Nanobody variants against a Kutzneria membrane protein

The target is a Kutzneria protein annotated as a Mycobacterium membrane protein, possibly just one domain of it.

Target sequence: MTNTRLLPALALLATGGLLAACGGKSYTYEVAVQVDGQGSAQITIEYPTQPGNSDNKTPASTPTTATTTETLPFHRMLLAAGLGHVSVAAKSADGKPVSCAITVEKDTPVKGTAKCDADITESTAN

Starting nanobody: EVQLVESGGGVVQPGGSLRLSCAASGFTISDNRMYWYRQAAGIERELIASISTGGSTYYVDSVKGRFTISRDNSENTMYLQMNSLRAEDTGLYYCAKPRPYFEAPALTEDELLYWGQGTLVTVSS

Backbone model:
């Protein structure tokens, strides 16, 4: 498009689909994390915070990991971004029993004791 | 330019009610999943409610049954109706929306979202 007279502001609108395509999509997922028990625990959560690719078809290869000490019961809704693995590991400060659960969006909760593992997949509604 | 402006915070007694507003500009609120976060002093921000583009809602257990998230698409505004307020509801309330995808290293949760400036809610006798 060399004739700027005809398309002065429009040359790259050429276009057009470019404007819409350049907006990008957001691929966030609500992930509920729950750890029950008595006292406090060191809780390590691993989850994706960026899609593996722009179409969100490739799981993230480098998940985000956070470790904190929390009073039980603990629960939080996290925002993950992209497909990938979600895990929660809990270690009681006093060695007392713990249980965990991970709920990705409206999926069936995944339950466990000291470790829970779930996945965000293409079939996950968000 | 994306902007989110919270309002409606204030001082209220336990058992009282407030309605928070989140006025959005630079994007269409109904095209986005929208969030309310709360931050008490000395604590990380906590996701307390969300509403999807299709209208599905989430509430953290501590506010479920007391708080209602909604939106008015003609005004491009999201709301949080807060009833039966308790002292532990005191904090800064933020609205947020997801950022578009960028090819980048893994991001923190704060970096996944655009945030408002917050509105203060104080529940005290």

The site spans target strands carrying Thr28, Glu30, Met77 and Leu79, and loops around Lys25, Pro51 and Glu105. Residues are numbered sequentially along each chain, not by an antibody scheme. All structures and binding outcomes here come from computation rather than experiment.

1. When Y101R+L107Y is introduced, the predicted complex is weaker. In the starting baseline, CDR3 Tyr101 lies against target Pro51, Asn53 and Ser54 and pairs its backbone with Lys25, while binder Leu107 only grazes the target. The variant cannot be placed reliably, so blaming the lost ring is only an inference.

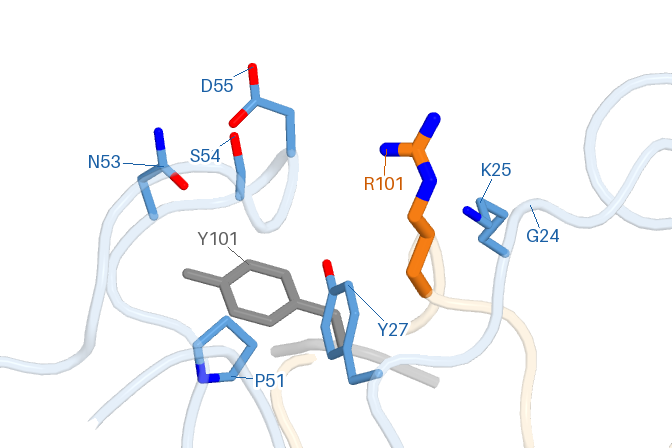
Y101R near target Lys25, Pro51 and Ser54, with the old side chain gray, the new one orange and target residues blue. Only one of the repeated predictions is pictured each time, with dashes for its possible hydrogen bonds; the text follows the consensus of the predictions, so the two can differ.

2. With R33F+P105L, the binder is expected to bind far less tightly. CDR1 Arg33 forms salt bridges with target Glu30 and Glu105, which phenylalanine cannot do, whereas binder Pro105 merely brushes target Gln50. No dependable pose emerges, but the lost charge is the likelier cause.

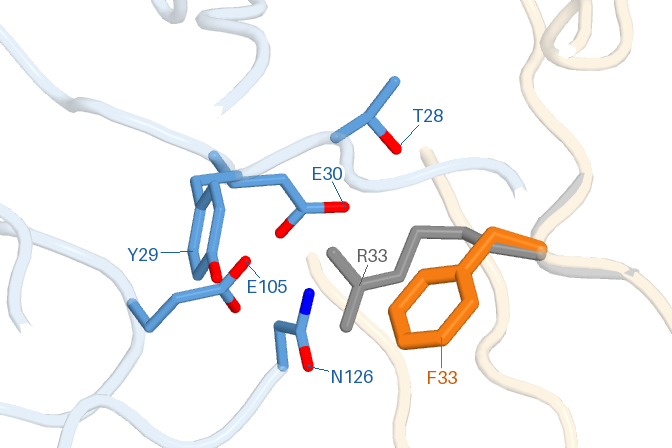
R33F, laid onto the earlier pose, near target Glu30, Glu105 and Asn126.

3. The R33F variant should bind the target far less tightly than the baseline. This replacement alone is enough to leave the binding mode uncertain. Presumably the ring leaves target Glu30 and Glu105 without a compensating positive charge.

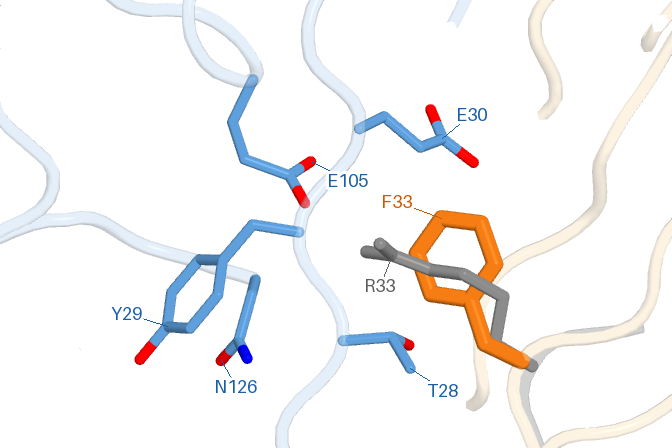
R33F on the earlier pose, beside target Thr28, Glu30 and Glu105.

4. When Y35D+P98H+E109M is introduced, the modelled complex is much weaker. In the baseline, Tyr35 hydrogen-bonds to target Thr28, Pro98 rests on target Ser26 and Thr28, and Glu109 hydrogen-bonds to the backbone of target Leu79. The variant has no reliable pose, and the effects cannot be separated.

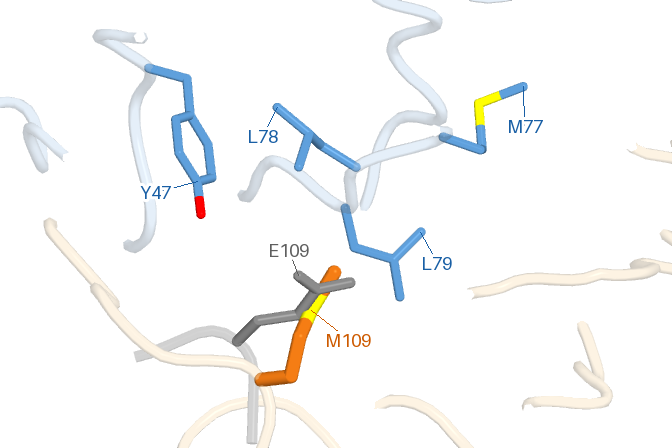
E109M, overlaid on the earlier pose, near target Met77, Leu78 and Leu79.

5. With S50N+P105T, the binder is expected to bind much less tightly. CDR2 Ser50 donates a hydrogen bond to target Glu30, while binder Pro105 is peripheral. The larger asparagine may not fit where the hydroxyl did, though there is no trustworthy structure to check.

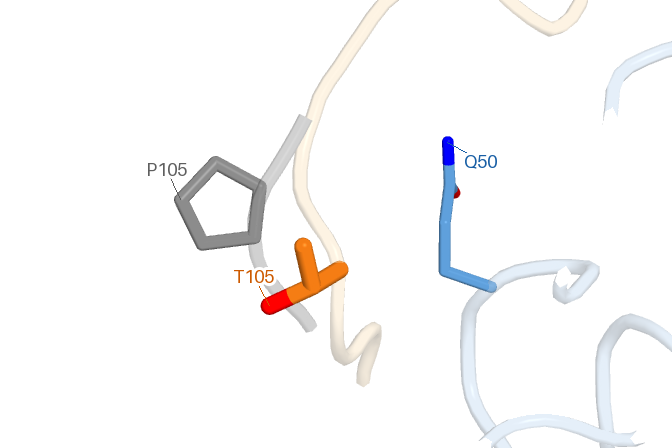
P105T, laid onto the earlier pose, beside target Gln50.

6. The R33V+T57R+L107H variant should bind far less tightly than the baseline. Binder Thr57 and Leu107 hardly reach the target, but valine at 33 removes the partner of target Glu30 and Glu105. The pose is unresolved, and the arginine added at 57 evidently offers no rescue.

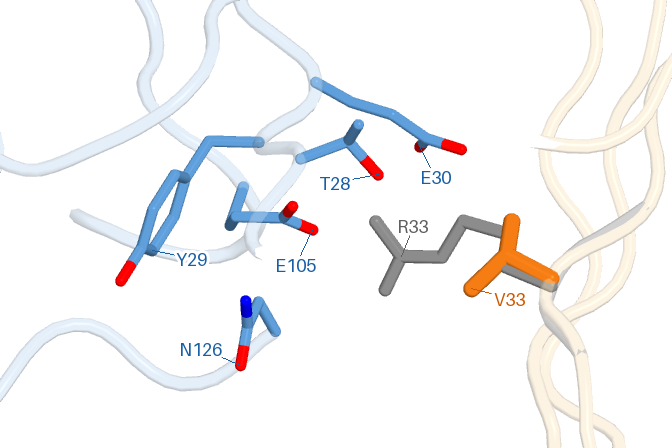
R33V on the earlier pose, near target Glu30, Glu105 and Asn126.

7. When Y58R is introduced, the predicted complex is tighter. CDR2 Tyr58 lies on target Met77; arginine instead forms a salt bridge with Glu30 and hydrogen-bonds to the backbones of Glu30 and Glu105, plausibly suiting this acidic patch better. The binder shifts, bringing its Val60 onto Met77 and breaking the backbone bond between its Tyr101 and target Lys25. This becomes the baseline.

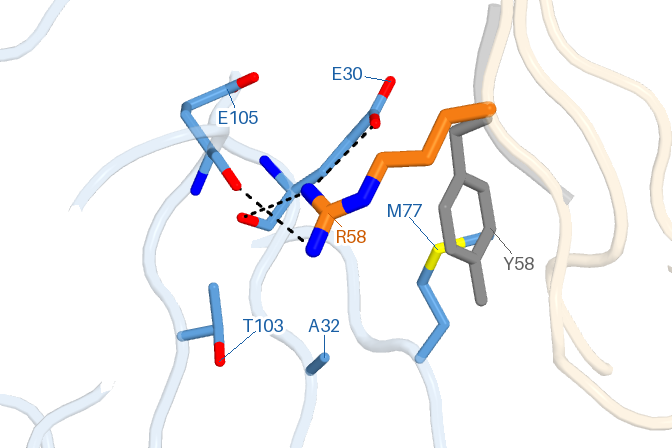
Y58R, with the old binder laid onto the new pose, near target Glu30, Met77 and Glu105.

8. With L113F, the binder is expected to bind far less tightly. CDR3 Leu113 sits against target Leu79, and the variant finds no convincing pose. Phenylalanine is also hydrophobic, so its bulk or flat shape is the probable problem.

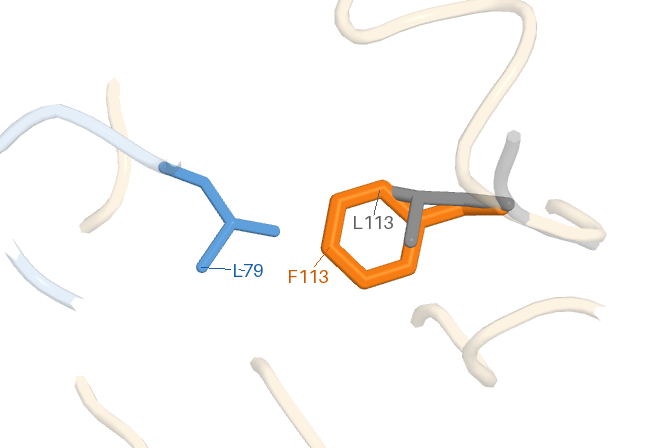
L113F, overlaid on the earlier pose, beside target Leu79.

9. The R58E+E103D+L112R variant should bind less tightly than the baseline. In a shifted pose, Glu58 pairs with target Lys106 but sits near Glu30, probably turning attraction into repulsion. Binder Arg112 trades leucine's contacts with target Tyr27 for Thr49 and Ala81, and binder Asp103 only skims the surface.

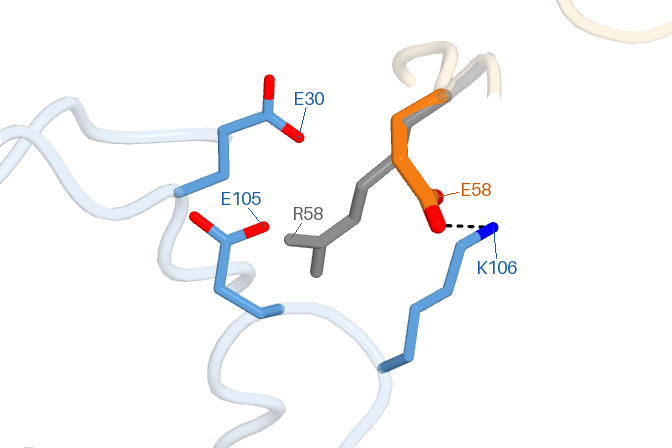
R58E, with the old binder on the new pose, near target Glu30, Glu105 and Lys106.

10. When G54D+Y101V is introduced, the computed complex is tighter. Val101 nestles against target Tyr27, Pro51 and Ser54 and regains the backbone bond to Lys25, and as the pose shifts, binder Arg58 adds a salt bridge to target Glu105. CDR2 Asp54, like the glycine, makes no persistent contact, although its contribution cannot be excluded. Both replacements are carried forward.

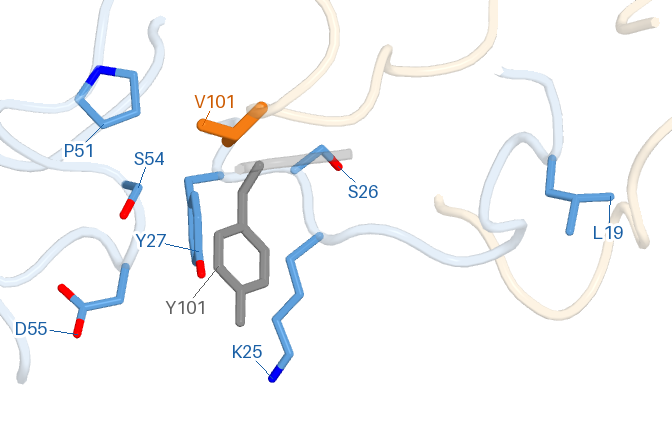
Y101V among target Lys25, Tyr27, Pro51 and Ser54.

11. With R58Y+L107D+E109P, the binder is expected to bind much less tightly. Tyrosine cannot keep Arg58's salt bridges, and no pose is secure. Since the starting design accommodates Tyr58, CDR3 probably shares the blame: Pro109 cannot reproduce glutamate's hydrogen bond to target Leu79, and Asp107 adds charge where the binder backbone meets target Thr49 and Thr64.

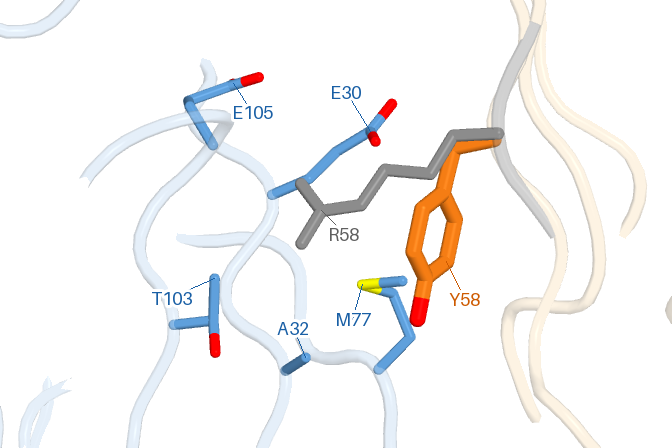
R58Y, laid onto the earlier pose, near target Glu30, Met77 and Glu105.

12. The P98G+V101E+L112N variant should bind less tightly than the baseline. The binder shifts, and its Glu101 leaves target Pro51 and Ser54, moving its backbone bond from Lys25 to Tyr27. Asn112 gives up leucine's packing against target Leu79 and Ala81, while Gly98 loses an already faint contact. Reduced nonpolar contact is a reasonable explanation.

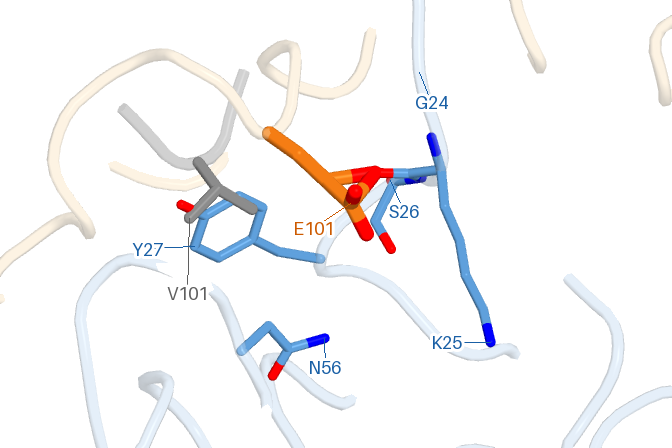
V101E, with the old binder on the new pose, near target Lys25 and Tyr27.

13. When V101F+F102E+L107G is introduced, the predicted complex is tighter. Phe101 keeps valine's contacts with a larger nonpolar surface, Glu102 gives up packing against target Ala21, and Gly107 retains a backbone bond to target Thr49. Elsewhere, binder Asp54 pairs with target Lys106 and framework Val60 and Asp61 engage target His75, though binder Tyr35 loses its hydrogen bond. Credit cannot be divided, and all three replacements enter the baseline.

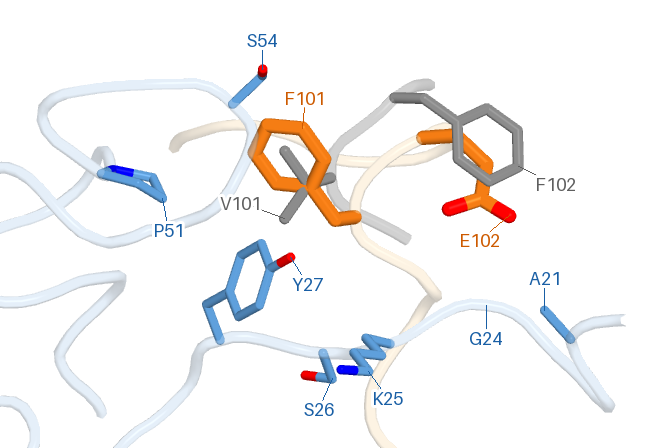
V101F+F102E near target Ala21, Lys25, Tyr27 and Pro51.

14. With R58I+G107H, the binder is expected to bind about as tightly. Ile58 exchanges arginine's salt bridges for packing against target Glu30, Met77, Glu105 and Lys106, and His107 loses the backbone bond to target Thr49. The packing, with hydrogen bonds gained by binder Tyr35 and Thr57, may offset the losses. The baseline is unchanged.

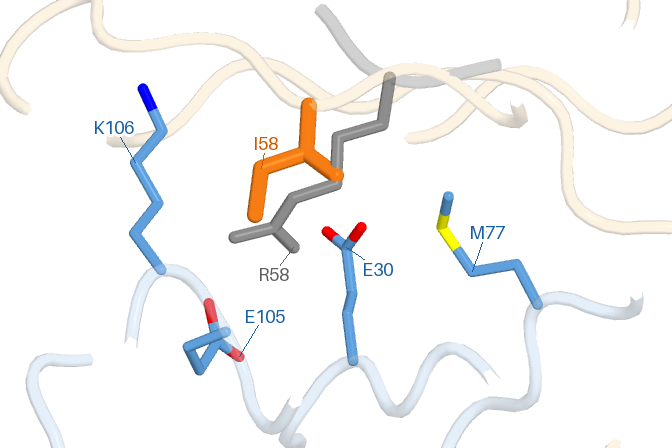
R58I among target Glu30, Met77, Glu105 and Lys106.

15. The R33N+E102T variant should bind far less tightly than the baseline. Asn33 loses the salt bridges and only grazes target Lys25 to Tyr27, while Thr102 gives up a marginal contact. The shifted binder also loses Phe101's backbone bond. Polarity without charge seems insufficient at 33.

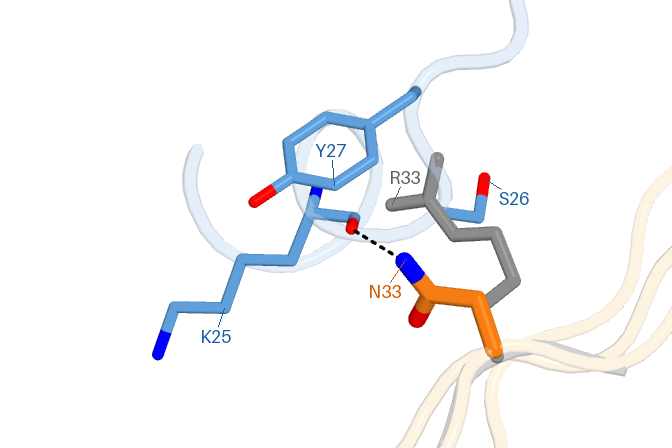
R33N, with the old binder on the new pose, near target Lys25, Ser26 and Tyr27.

16. When R33Y is introduced, the modelled complex is much weaker. The binder adopts a different pose, with Tyr33 against target Ser26 instead of Glu30 and Glu105. Even with Arg58 present, Arg33 appears necessary to hold the orientation.

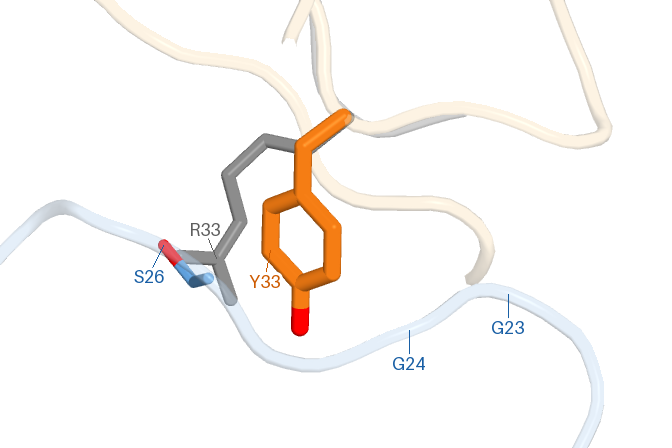
R33Y, with the old binder on the new pose, near target Gly23, Gly24 and Ser26.

17. With R33S+Y35F+P98L, the binder is expected to bind far less tightly. Phe35 still meets target Leu79 and Leu98 settles against target Tyr27 and Thr28, but Ser33 makes no lasting contact. The pose shifts and links to target Lys106 and His75 are lost, most plausibly because the arginine is gone.

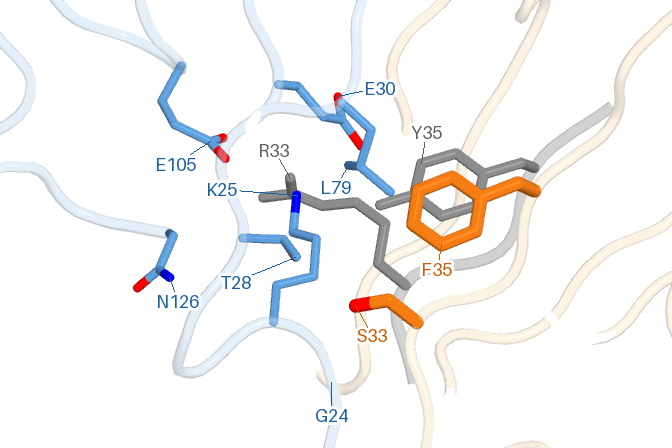
R33S+Y35F near target Thr28, Glu30, Leu79 and Glu105.

18. The R99P+P105Y variant should bind far less tightly than the baseline. Both positions only skim the target before and after, so their contacts do not explain this. Adding one proline and removing another may reshape CDR3; the binder does shift, losing contacts with target Lys106 and His75.

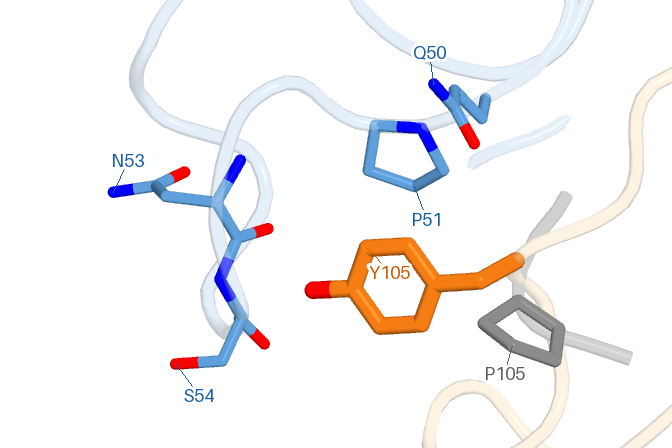
P105Y beside target Gln50, Pro51, Asn53 and Ser54.

The best design is that of trial 13, which differs from the start by G54D+Y58R+Y101F+F102E+L107G. It is predicted to bind far more tightly than the start, through a confidently modelled interface.

Final nanobody: EVQLVESGGGVVQPGGSLRLSCAASGFTISDNRMYWYRQAAGIERELIASISTDGSTRYVDSVKGRFTISRDNSENTMYLQMNSLRAEDTGLYYCAKPRPFEEAPAGTEDELLYWGQGTLVTVSS

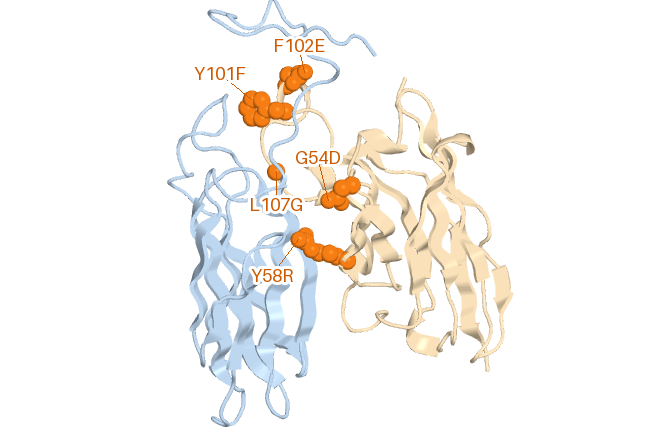
The final complex, with the target pale blue, the binder pale orange and side chains that differ from the start as orange spheres.

Above all, the predictions favor Arg33 facing target Glu30 and Glu105; every variant lacking it fares far worse. Ser50 supplies a small hydrogen-bond donor to the same patch. At binder position 58, arginine beats tyrosine, although isoleucine holds level alongside G107H, so charge there appears less essential. Binder Asp54 complements target Lys106, and framework Val60 and Asp61 meet target His75.

The models also favor nonpolar cover for target Met77, Leu79 and Ala81 from binder Tyr35, Leu47, Leu112 and Leu113, with Glu109 bonding to the target backbone there. Binder position 101 appears best served by a hydrophobic side chain against target Tyr27 and Pro51, with its backbone paired to Lys25. The clearest things to avoid are replacing Arg33 and putting phenylalanine at 113. Combined replacements argue more tentatively against an acid at 58, charge at 101, a larger residue at 50, polar residues at 112 and rearranging the prolines of CDR3.